The target was a THUMP domain-containing protein from a Candidatus Lokiarchaeota archaeon.

Target sequence: MNANRPLYVAKWSGRIKPYLRVESFSVENAIEDVLARISQDDEGSLKIYKVNLISGDRKLVKRILILTELFLTEREEKAIVHQKF

Starting nanobody, numbered sequentially along the chain: DVQLVESGGGLVQPGGSLRLSCAASGDTSRIIVMGWYRQAPGKQRELVATIYFNGYIKYADSVKGRFTISRDNAKNTVYLQMNSLRPEDTAVYYCNARYLSDSDTILQYWGQGTLVTVSS

Predicted structure:
């Protein structure tokens, strides 16, 4: 049991799926596992904590923002306007 | 930025096969997921198959055993081999990629789609 304990806990907060918790042995797998479980149209934030296997303490190690195609387009348009043609 | 170019769509009879390709270009080193979605007239866009950099593959139940997704990392290209095609597989097929930016933001890119028609 303890030898198989995940090193990371990821907590998703989103527009369509309000909450999802994933445990994983790597940051990369945690991200990909969350992406596999949310809708293509969802957007929100993912917080990933590293678990200290001795103390049980959790430290936030990464915060990921997940955006839709529409949100990206707005940011790209704003960046183009700022730079001028 | 990333660009996706699909190819391989067309007209095929029931029971036939097609192979779709999606070539990614641009800043491809940060792509973490690629896959195929489809949208039939009057229906919502739905997952067909996705392939993750960690090796996970996910299929829609309706295509398991008939479709195979694969990836050529050297070419930044994913393929969808579609066998035993049925009229209900008729749809526009879209390539999708998820991109992890330097600022820890995951973005989506879509191709323009390729039409697959399965009709006798």
């Amino acid at each position: 049991m303890n030898a198989n304990r995940p090193l990371y806990v990821a907590k998703w907060s989103g527009r369509i799926k309000p909450y999802l918790r994933v445990e994983s042995f790597s940051v990369e797998n945690a991200i990909e596992d969350v992406l596999a479980r949310i809708s293509q149209d969802d957007e929100g934030s993912l917080k990933i904590y590293k678990v200290n296997l001795i103390s049980g303490d959790r430290k936030l190690v990464k915060r990921i923002l997940i955006l839709t195609e529409l949100f990206l387009t707005e940011r790209e348009e704003k960046a183009i306007v700022h730079q001028k043609f | 930025d990333v660009q996706l170019v699909e190819s391989g769509g067309g007209l095929v009879q029931p029971g036939g096969s097609l192979r779709l390709s999606c070539a990614a270009s641009g800043d491809t080193s940060r792509i973490i997921v690629m896959g195929w979605y489809r949208q039939a007239p009057g229906k919502q866009r739905e997952l067909v198959a996705t392939i993750y950099f960690n090796g996970y593959i996910k299929y829609a139940d309706s295509v398991k055993g008939r479709f195979t997704i694969s990836r050529d990392n050297a070419k930044n290209t994913v393929y969808l081999q579609m066998n035993s095609l049925r009229p209900e597989d008729t749809a526009v097929y879209y390539c999708n990629a998820r991109y992890l930016s330097d600022s820890d933001t995951i973005l989506q890119y879509w191709g323009q789609g390729t039409l697959v028609t399965v009709s006798s």

All structures and binding effects here were model predictions, and experiments might show otherwise.

The binder bearing Q108L was predicted to engage the target less tightly than the starting design, which served as the template. In CDR3, Gln108 had hydrogen-bonded to target Gln40, including its backbone, whereas leucine only rested against target Thr68. Leucine has no polar group to offer, so the lost hydrogen bonds probably explained the decline.

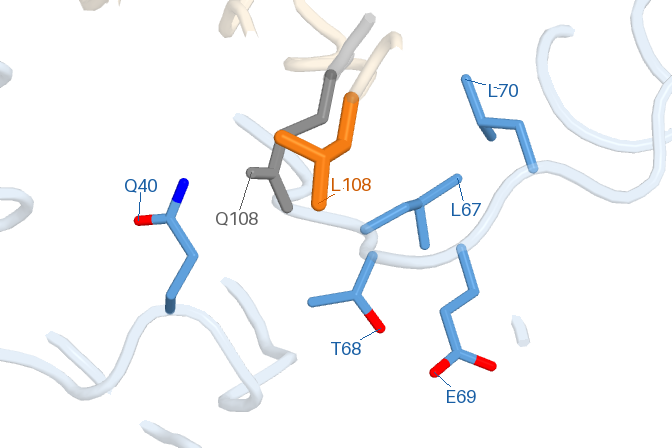
Q108L near target Gln40 and Thr68, with the old side chain gray, the new one orange and target residues blue. Here and below, any dashes link polar atoms that lie close in one sampled model; the discussion ignores those that don't recur across predictions.

The I106S change hurt predicted binding severely. Ile106 of CDR3 had sat against target Leu35, Ile64 and Ile66, between a helix and a strand, while its backbone paired with target Leu65 and Leu67. With serine, the binder could not be placed reliably. A small polar side chain probably left this hydrophobic patch unfilled.

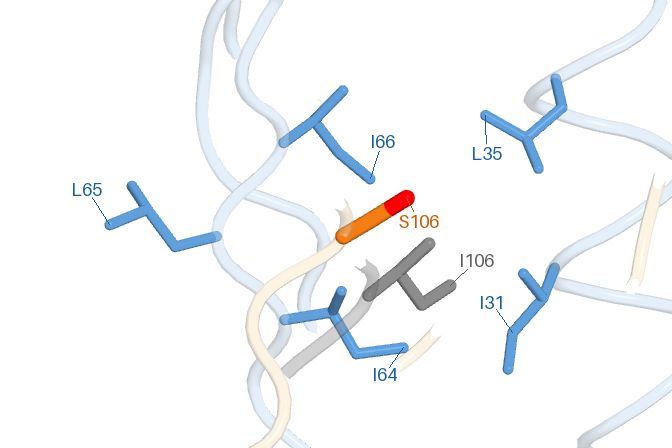
I106S beside target Leu35, Ile64 and Ile66.

N54R/T105S/L107T was evaluated next, and the prediction was unfavorable. Asn54 in CDR2 had hydrogen-bonded to target Asn29 and Glu32. In CDR3, Thr105 and Leu107 had both leaned on target Leu67, with Thr105 also reaching Leu65. The variant had no dependable binding geometry. Crowding by arginine or reduced nonpolar surface in CDR3 could have been responsible.

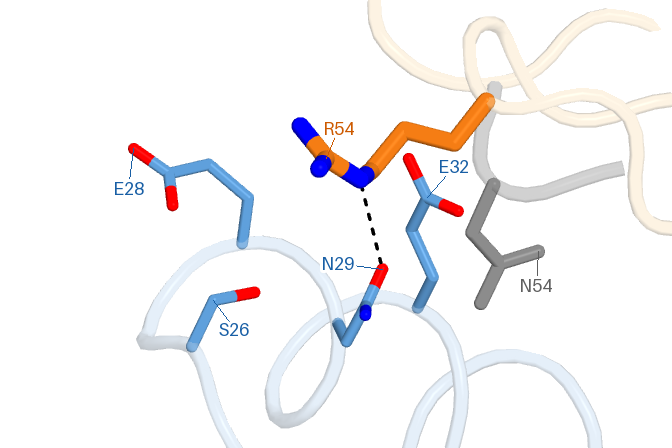
N54R near target Asn29 and Glu32.

The variant carrying N54T/Y56A/I106L was predicted to bind about as tightly as the template. Thr54 kept the hydrogen bonds to target Glu32 but not to Asn29, and Tyr56 in CDR2 had only grazed the target. Leu106 preserved the backbone pairing and the contacts with target Leu35 and Ile66, though it lost Ile64, and binder Ile32 slipped off Leu35. An aliphatic residue of the same size seemed tolerable at 106 in this combination.

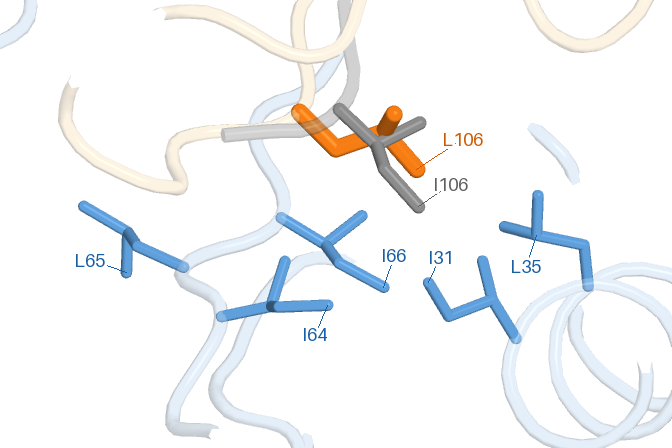
I106L among target Leu35, Ile64 and Ile66.

The Y56S/L107F change helped predicted binding, and this variant became the template. Ser56 made no lasting contact with the target. Phe107 lay against target Glu77, where leucine had touched Leu67, and binder Tyr109 gained a contact with target Leu70. The broader aromatic side chain was a plausible source of the gain, although neither replacement was tried alone.

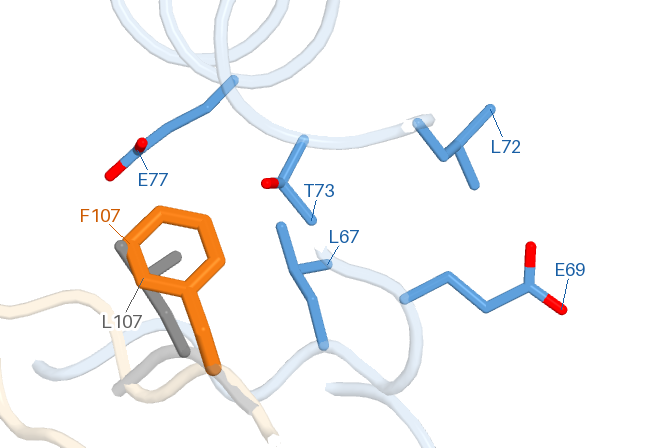
L107F near target Leu67 and Glu77.

For I32L/D104V, the computed effect was strongly unfavorable. Residue 32 in CDR1 only skimmed the target helix, before and after. Val104 in CDR3 kept the backbone pairing with target Leu65 but gave up the aspartate's salt bridge to Lys62 and its packing on Lys62 and Ile64. Binder Tyr109 also left target Leu70. New contacts with target Gln40 did not compensate, and the missing charge pair was the likeliest cause.

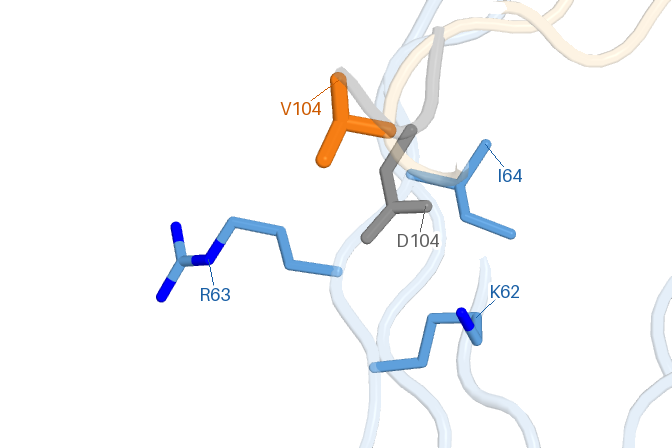
D104V beside target Lys62 and Ile64.

The binder bearing T105I was predicted to engage the target more tightly than the template, and it was carried forward. Thr105 had contacted target Leu65, Leu67 and Glu77, with a hydrogen bond to the glutamate. Isoleucine kept steady contact only with Leu67, so the contacts alone did not explain the gain. A more hydrophobic side chain may have suited the leucine-rich surroundings, and its β-branching would still favor an extended backbone.

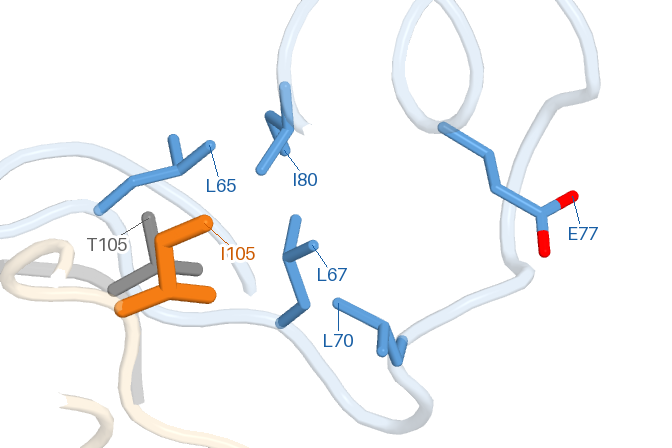
T105I near target Leu65, Leu67 and Glu77.

The R98Y/F107G change weakened predicted binding. Tyr98 in CDR3 lay on target Leu35, as arginine had. Phe107, which in this template covered target Glu69 and Leu70, gave way to a glycine that hardly reached the target. Binder Ile105 picked up target Glu77 and Val81, but losing the ring and loosening the backbone at 107 probably cost more.

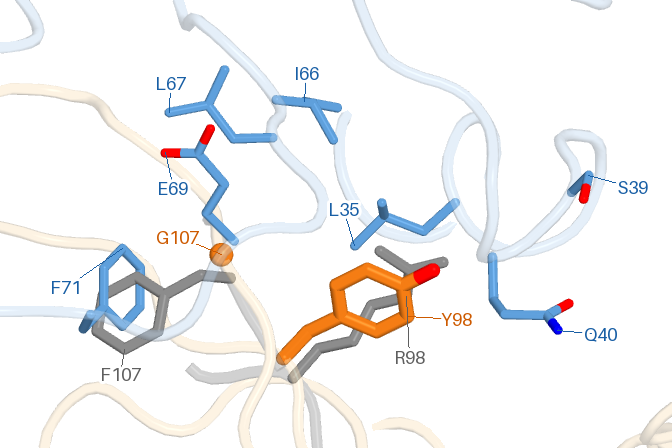
R98Y/F107G with target Leu35, Leu67 and Glu69.

R98W/I106E/F107I drew a strongly unfavorable prediction, and its position on the target was uncertain. The replacements affected the binder's contacts with target Leu35, with Ile64 and Ile66, and with Glu69 and Leu70, respectively. Glu106 was the main suspect, because it would bury a charge in the hydrophobic patch where serine had also fared badly, but the other two could have contributed.

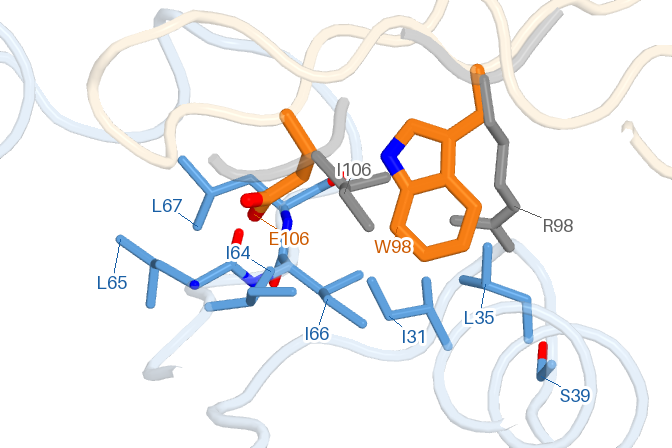
I106E and R98W laid onto the earlier design's pose, near target Leu35, Ile64 and Ile66.

With I32F/I105V, the binder was expected to hold the target far less tightly than the template did. No trustworthy complex emerged. Ile32 had only brushed target Ile31, Glu32 and Leu35, and a phenyl ring may have been too bulky beside that helix. Valine also shortened the side chain that had met target Leu67, so the cause remained open.

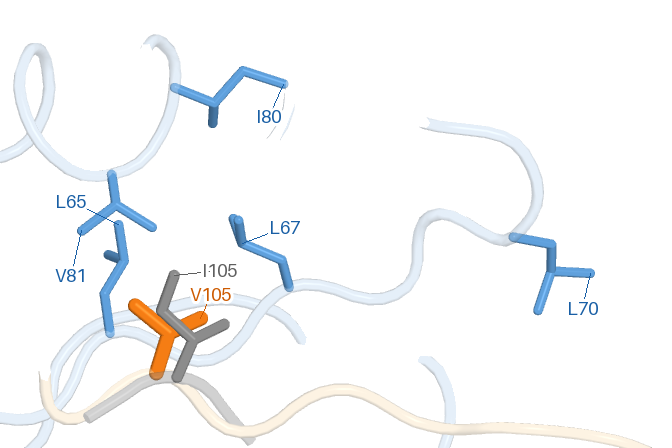
I105V near target Leu65 and Leu67.

The Y52F/S103D/I105V change was roughly neutral for predicted binding. Phe52 in CDR2 rested on target Glu32 and Ala36 just as tyrosine had, suggesting that the hydroxyl was dispensable. In CDR3, Asp103 lost the serine's contact with target Lys84, while Val105 touched target Leu65 and Leu67. This tolerance of valine pointed to I32F as the more likely problem in the preceding variant.

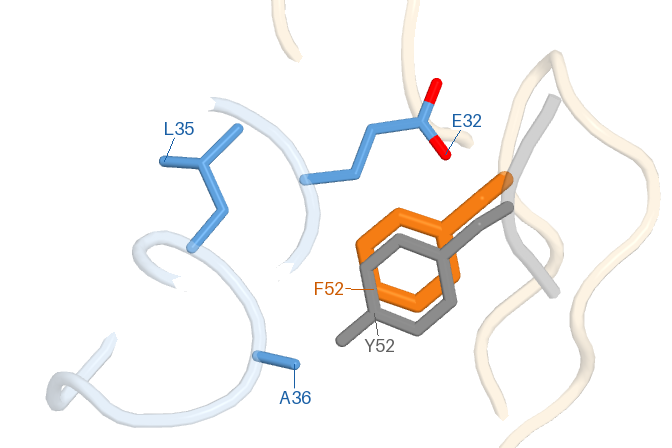
Y52F against target Glu32, Leu35 and Ala36.

Y52F/N54S/R98H was evaluated as favorable for predicted binding and became the template. Phe52 stayed on target Glu32 and Ala36, Ser54 retained the hydrogen bonds to Glu32 while dropping Asn29, and His98 took over the contact with target Leu35. Elsewhere, binder Ser103 gained target Glu77 and Ile105 gained Val81. The smaller side chains may have let CDR3 settle closer to that second helix, but no single replacement could be credited.

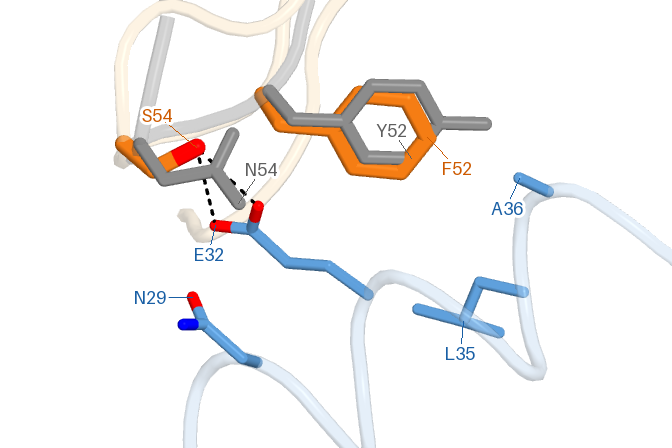
Y52F/N54S near target Asn29, Glu32 and Ala36.

The binder bearing F52N/S101A/S103T was predicted to bind much less tightly than the template, and its placement was unreliable. Ser101 in CDR3 had been marginal at the interface, and Ser103 had touched target Glu77. Asparagine at 52 removed the ring covering target Glu32 and Ala36, a probable source of harm, although the threonine could also have played a part.

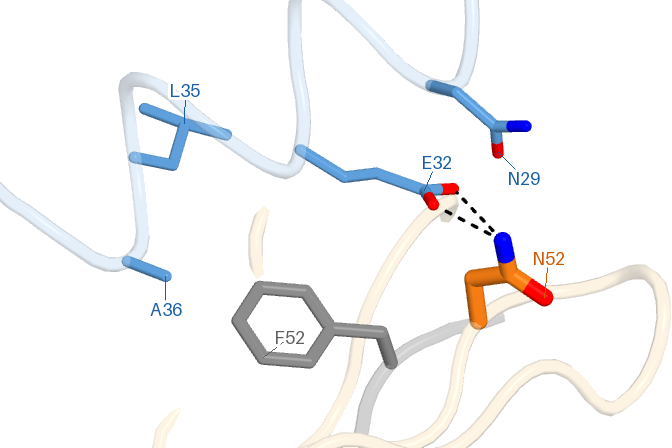
F52N beside target Glu32 and Ala36.

The S103R change left predicted binding about the same. Arginine lay against target Glu77, as serine had, without forming a salt bridge. The position apparently had room for a long, flexible side chain but drew no clear benefit from its positive charge.

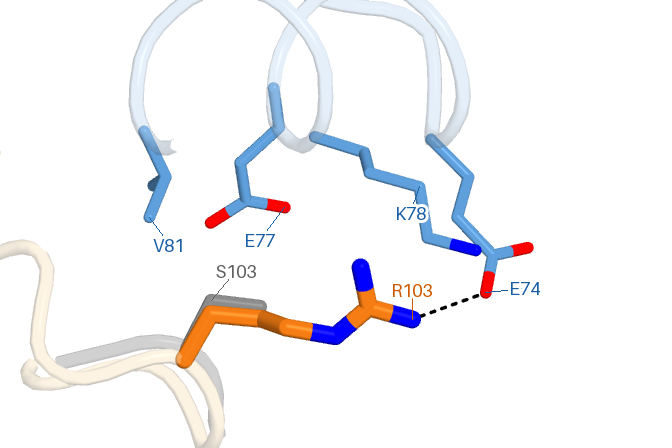
S103R near target Glu77 and Val81.

For I105L/I106V, the prediction was strongly unfavorable. Leu105 kept target Glu77 and Val81 but exchanged Leu67 for Leu65. Val106 retained the backbone pairing and target Ile66 but no longer reached Ile64, while binder Ile32 gained target Leu35. Leu106 had earlier lost Ile64 without an evident penalty, so that contact alone was a poor explanation. The smaller volume of valine, the altered shape at 105, or both may have mattered.

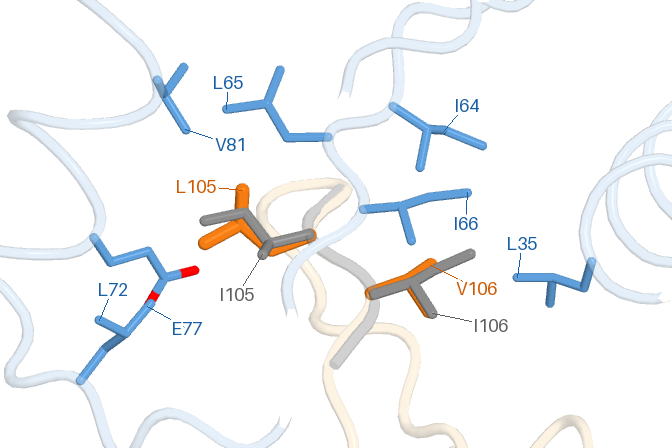
I106V and I105L with target Ile64, Leu65, Ile66, Glu77 and Val81.

The variant carrying F53Y/I105R was computed to bind less tightly than the template. Residue 53 in CDR2 stayed at the fringe of target Glu32. Arg105 formed a salt bridge with target Glu77 and lay along Leu65 and Leu67, but lost Val81. Binder Ser103 also left Glu77, and Gln108 lost its backbone pairing with target Thr68. The new charge pair apparently did not repay the disturbance around it.

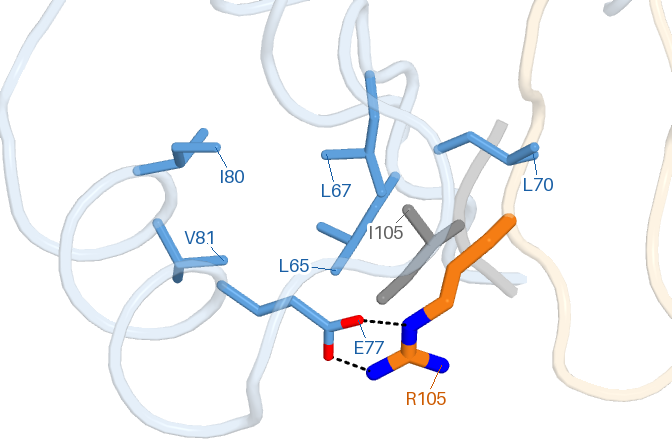
I105R near target Leu67, Glu77 and Val81.

The S103T/D104F change hurt predicted binding. Thr103 lost contact with target Glu77. Phe104 preserved the packing on target Lys62 and Ile64 and the backbone pairing with Leu65, but could not make the salt bridge. Binder Ile105 and framework Trp110 also lost target Val81 and Gln40, respectively. As with D104V, the result was consistent with a preference for an acid opposite Lys62, though neither replacement at 104 was isolated.

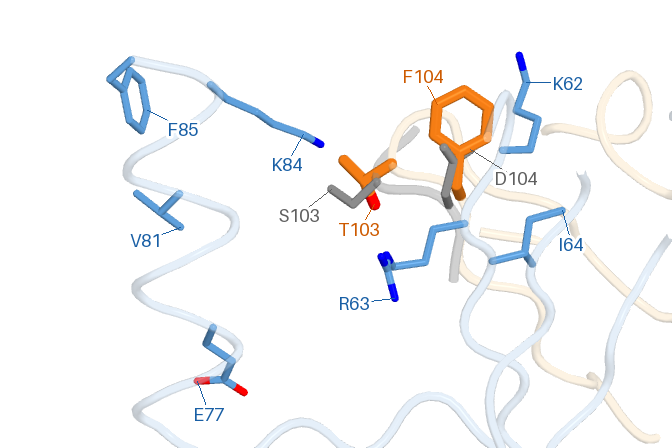
D104F/S103T with target Lys62, Ile64 and Glu77.

I106F was evaluated alone, and the computed effect was strongly unfavorable. Isoleucine had fitted against target Ile64 and Ile66, whereas phenylalanine yielded no well-defined complex. Hydrophobicity was evidently not enough. The rigid ring was probably too large to fit while the neighboring backbone stayed paired with the target strand.

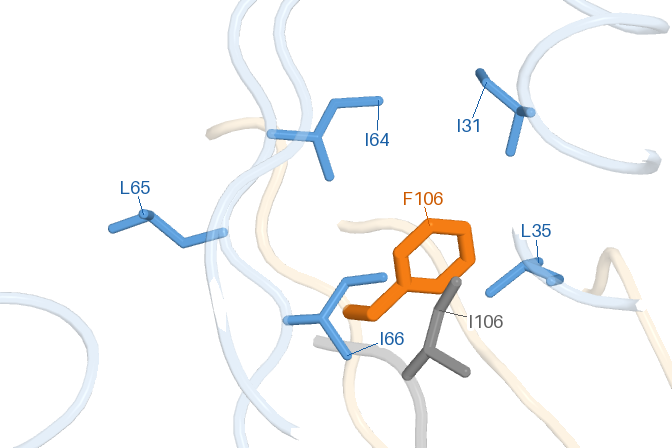
I106F among target Leu35, Ile64 and Ile66.

The binder bearing H98T/S103T was predicted to engage the target less tightly than the template. Thr98 scarcely reached target Leu35, and Thr103 only grazed Glu77. Binder Gln108 lost its hydrogen bonds to the backbone of target Gln40 and Thr68. New hydrogen bonds from binder Tyr37 and Asn96 to Gln40, and a contact between binder Leu100 and target Ile64, did not make up the difference. Threonine may have been too short at 98, but S103T shared the suspicion.

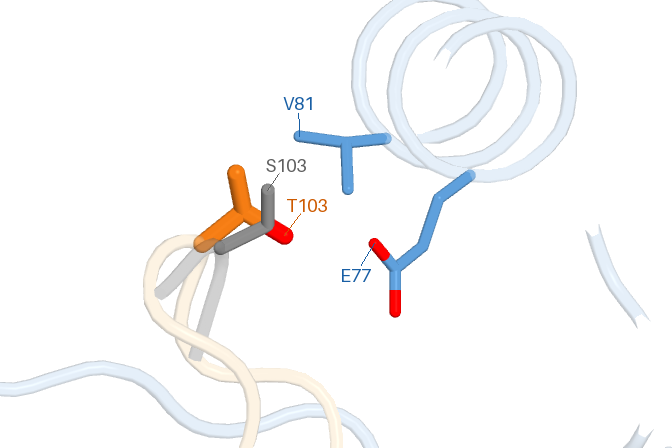
S103T near target Glu77 and Val81.

The best design overall was the template obtained with Y52F/N54S/R98H. It carried Y52F/N54S/Y56S/R98H/T105I/L107F relative to the start and was predicted to bind far better, with a confidently modelled interface.

Final sequence: DVQLVESGGGLVQPGGSLRLSCAASGDTSRIIVMGWYRQAPGKQRELVATIFFSGSIKYADSVKGRFTISRDNAKNTVYLQMNSLRPEDTAVYYCNAHYLSDSDIIFQYWGQGTLVTVSS

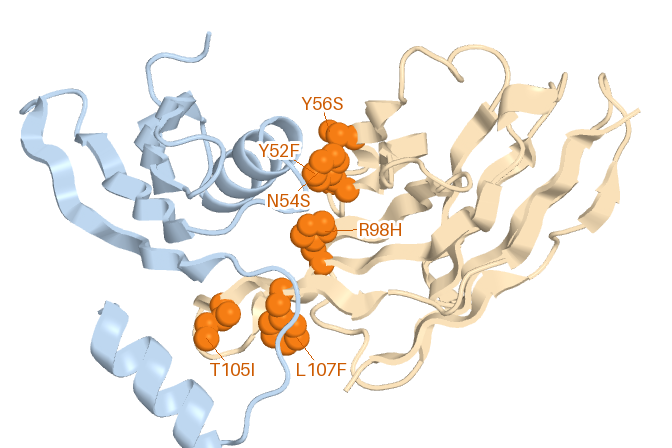
The whole final complex, with the target pale blue, the binder pale orange and the side chains that differ from the start as orange spheres.

The predictions favored a binder whose CDR3 paired backbone to backbone with the target at Leu65, Leu67 and Thr68. The most sensitive binder position was 106, which called for isoleucine, or possibly leucine, against target Ile64 and Ile66. Around it, the preferred residues were Asp104 for the salt bridge to target Lys62, a β-branched hydrophobe such as Ile105 for target Leu67 and Val81, Phe107 for the target loop around Leu70, and Gln108 for hydrogen bonding to target Gln40. Framework Tyr37 and Trp110 also supported Gln40.

Along the target helix bearing Glu32, Leu35 and Ala36, the models favored an aromatic ring at binder position 52, a small hydrogen-bond donor at 54 and a side chain at 98 long enough to reach Leu35, while Lys58 bonded to the Ala36 backbone. They disfavored small, charged or aromatic residues at 106 and leucine at 108. With less certainty, because these replacements came in combinations, they also argued against losing the acid at 104, removing the rings at 52 or 107, placing arginine at 54 or 105, threonine at 103, and altering Ile32.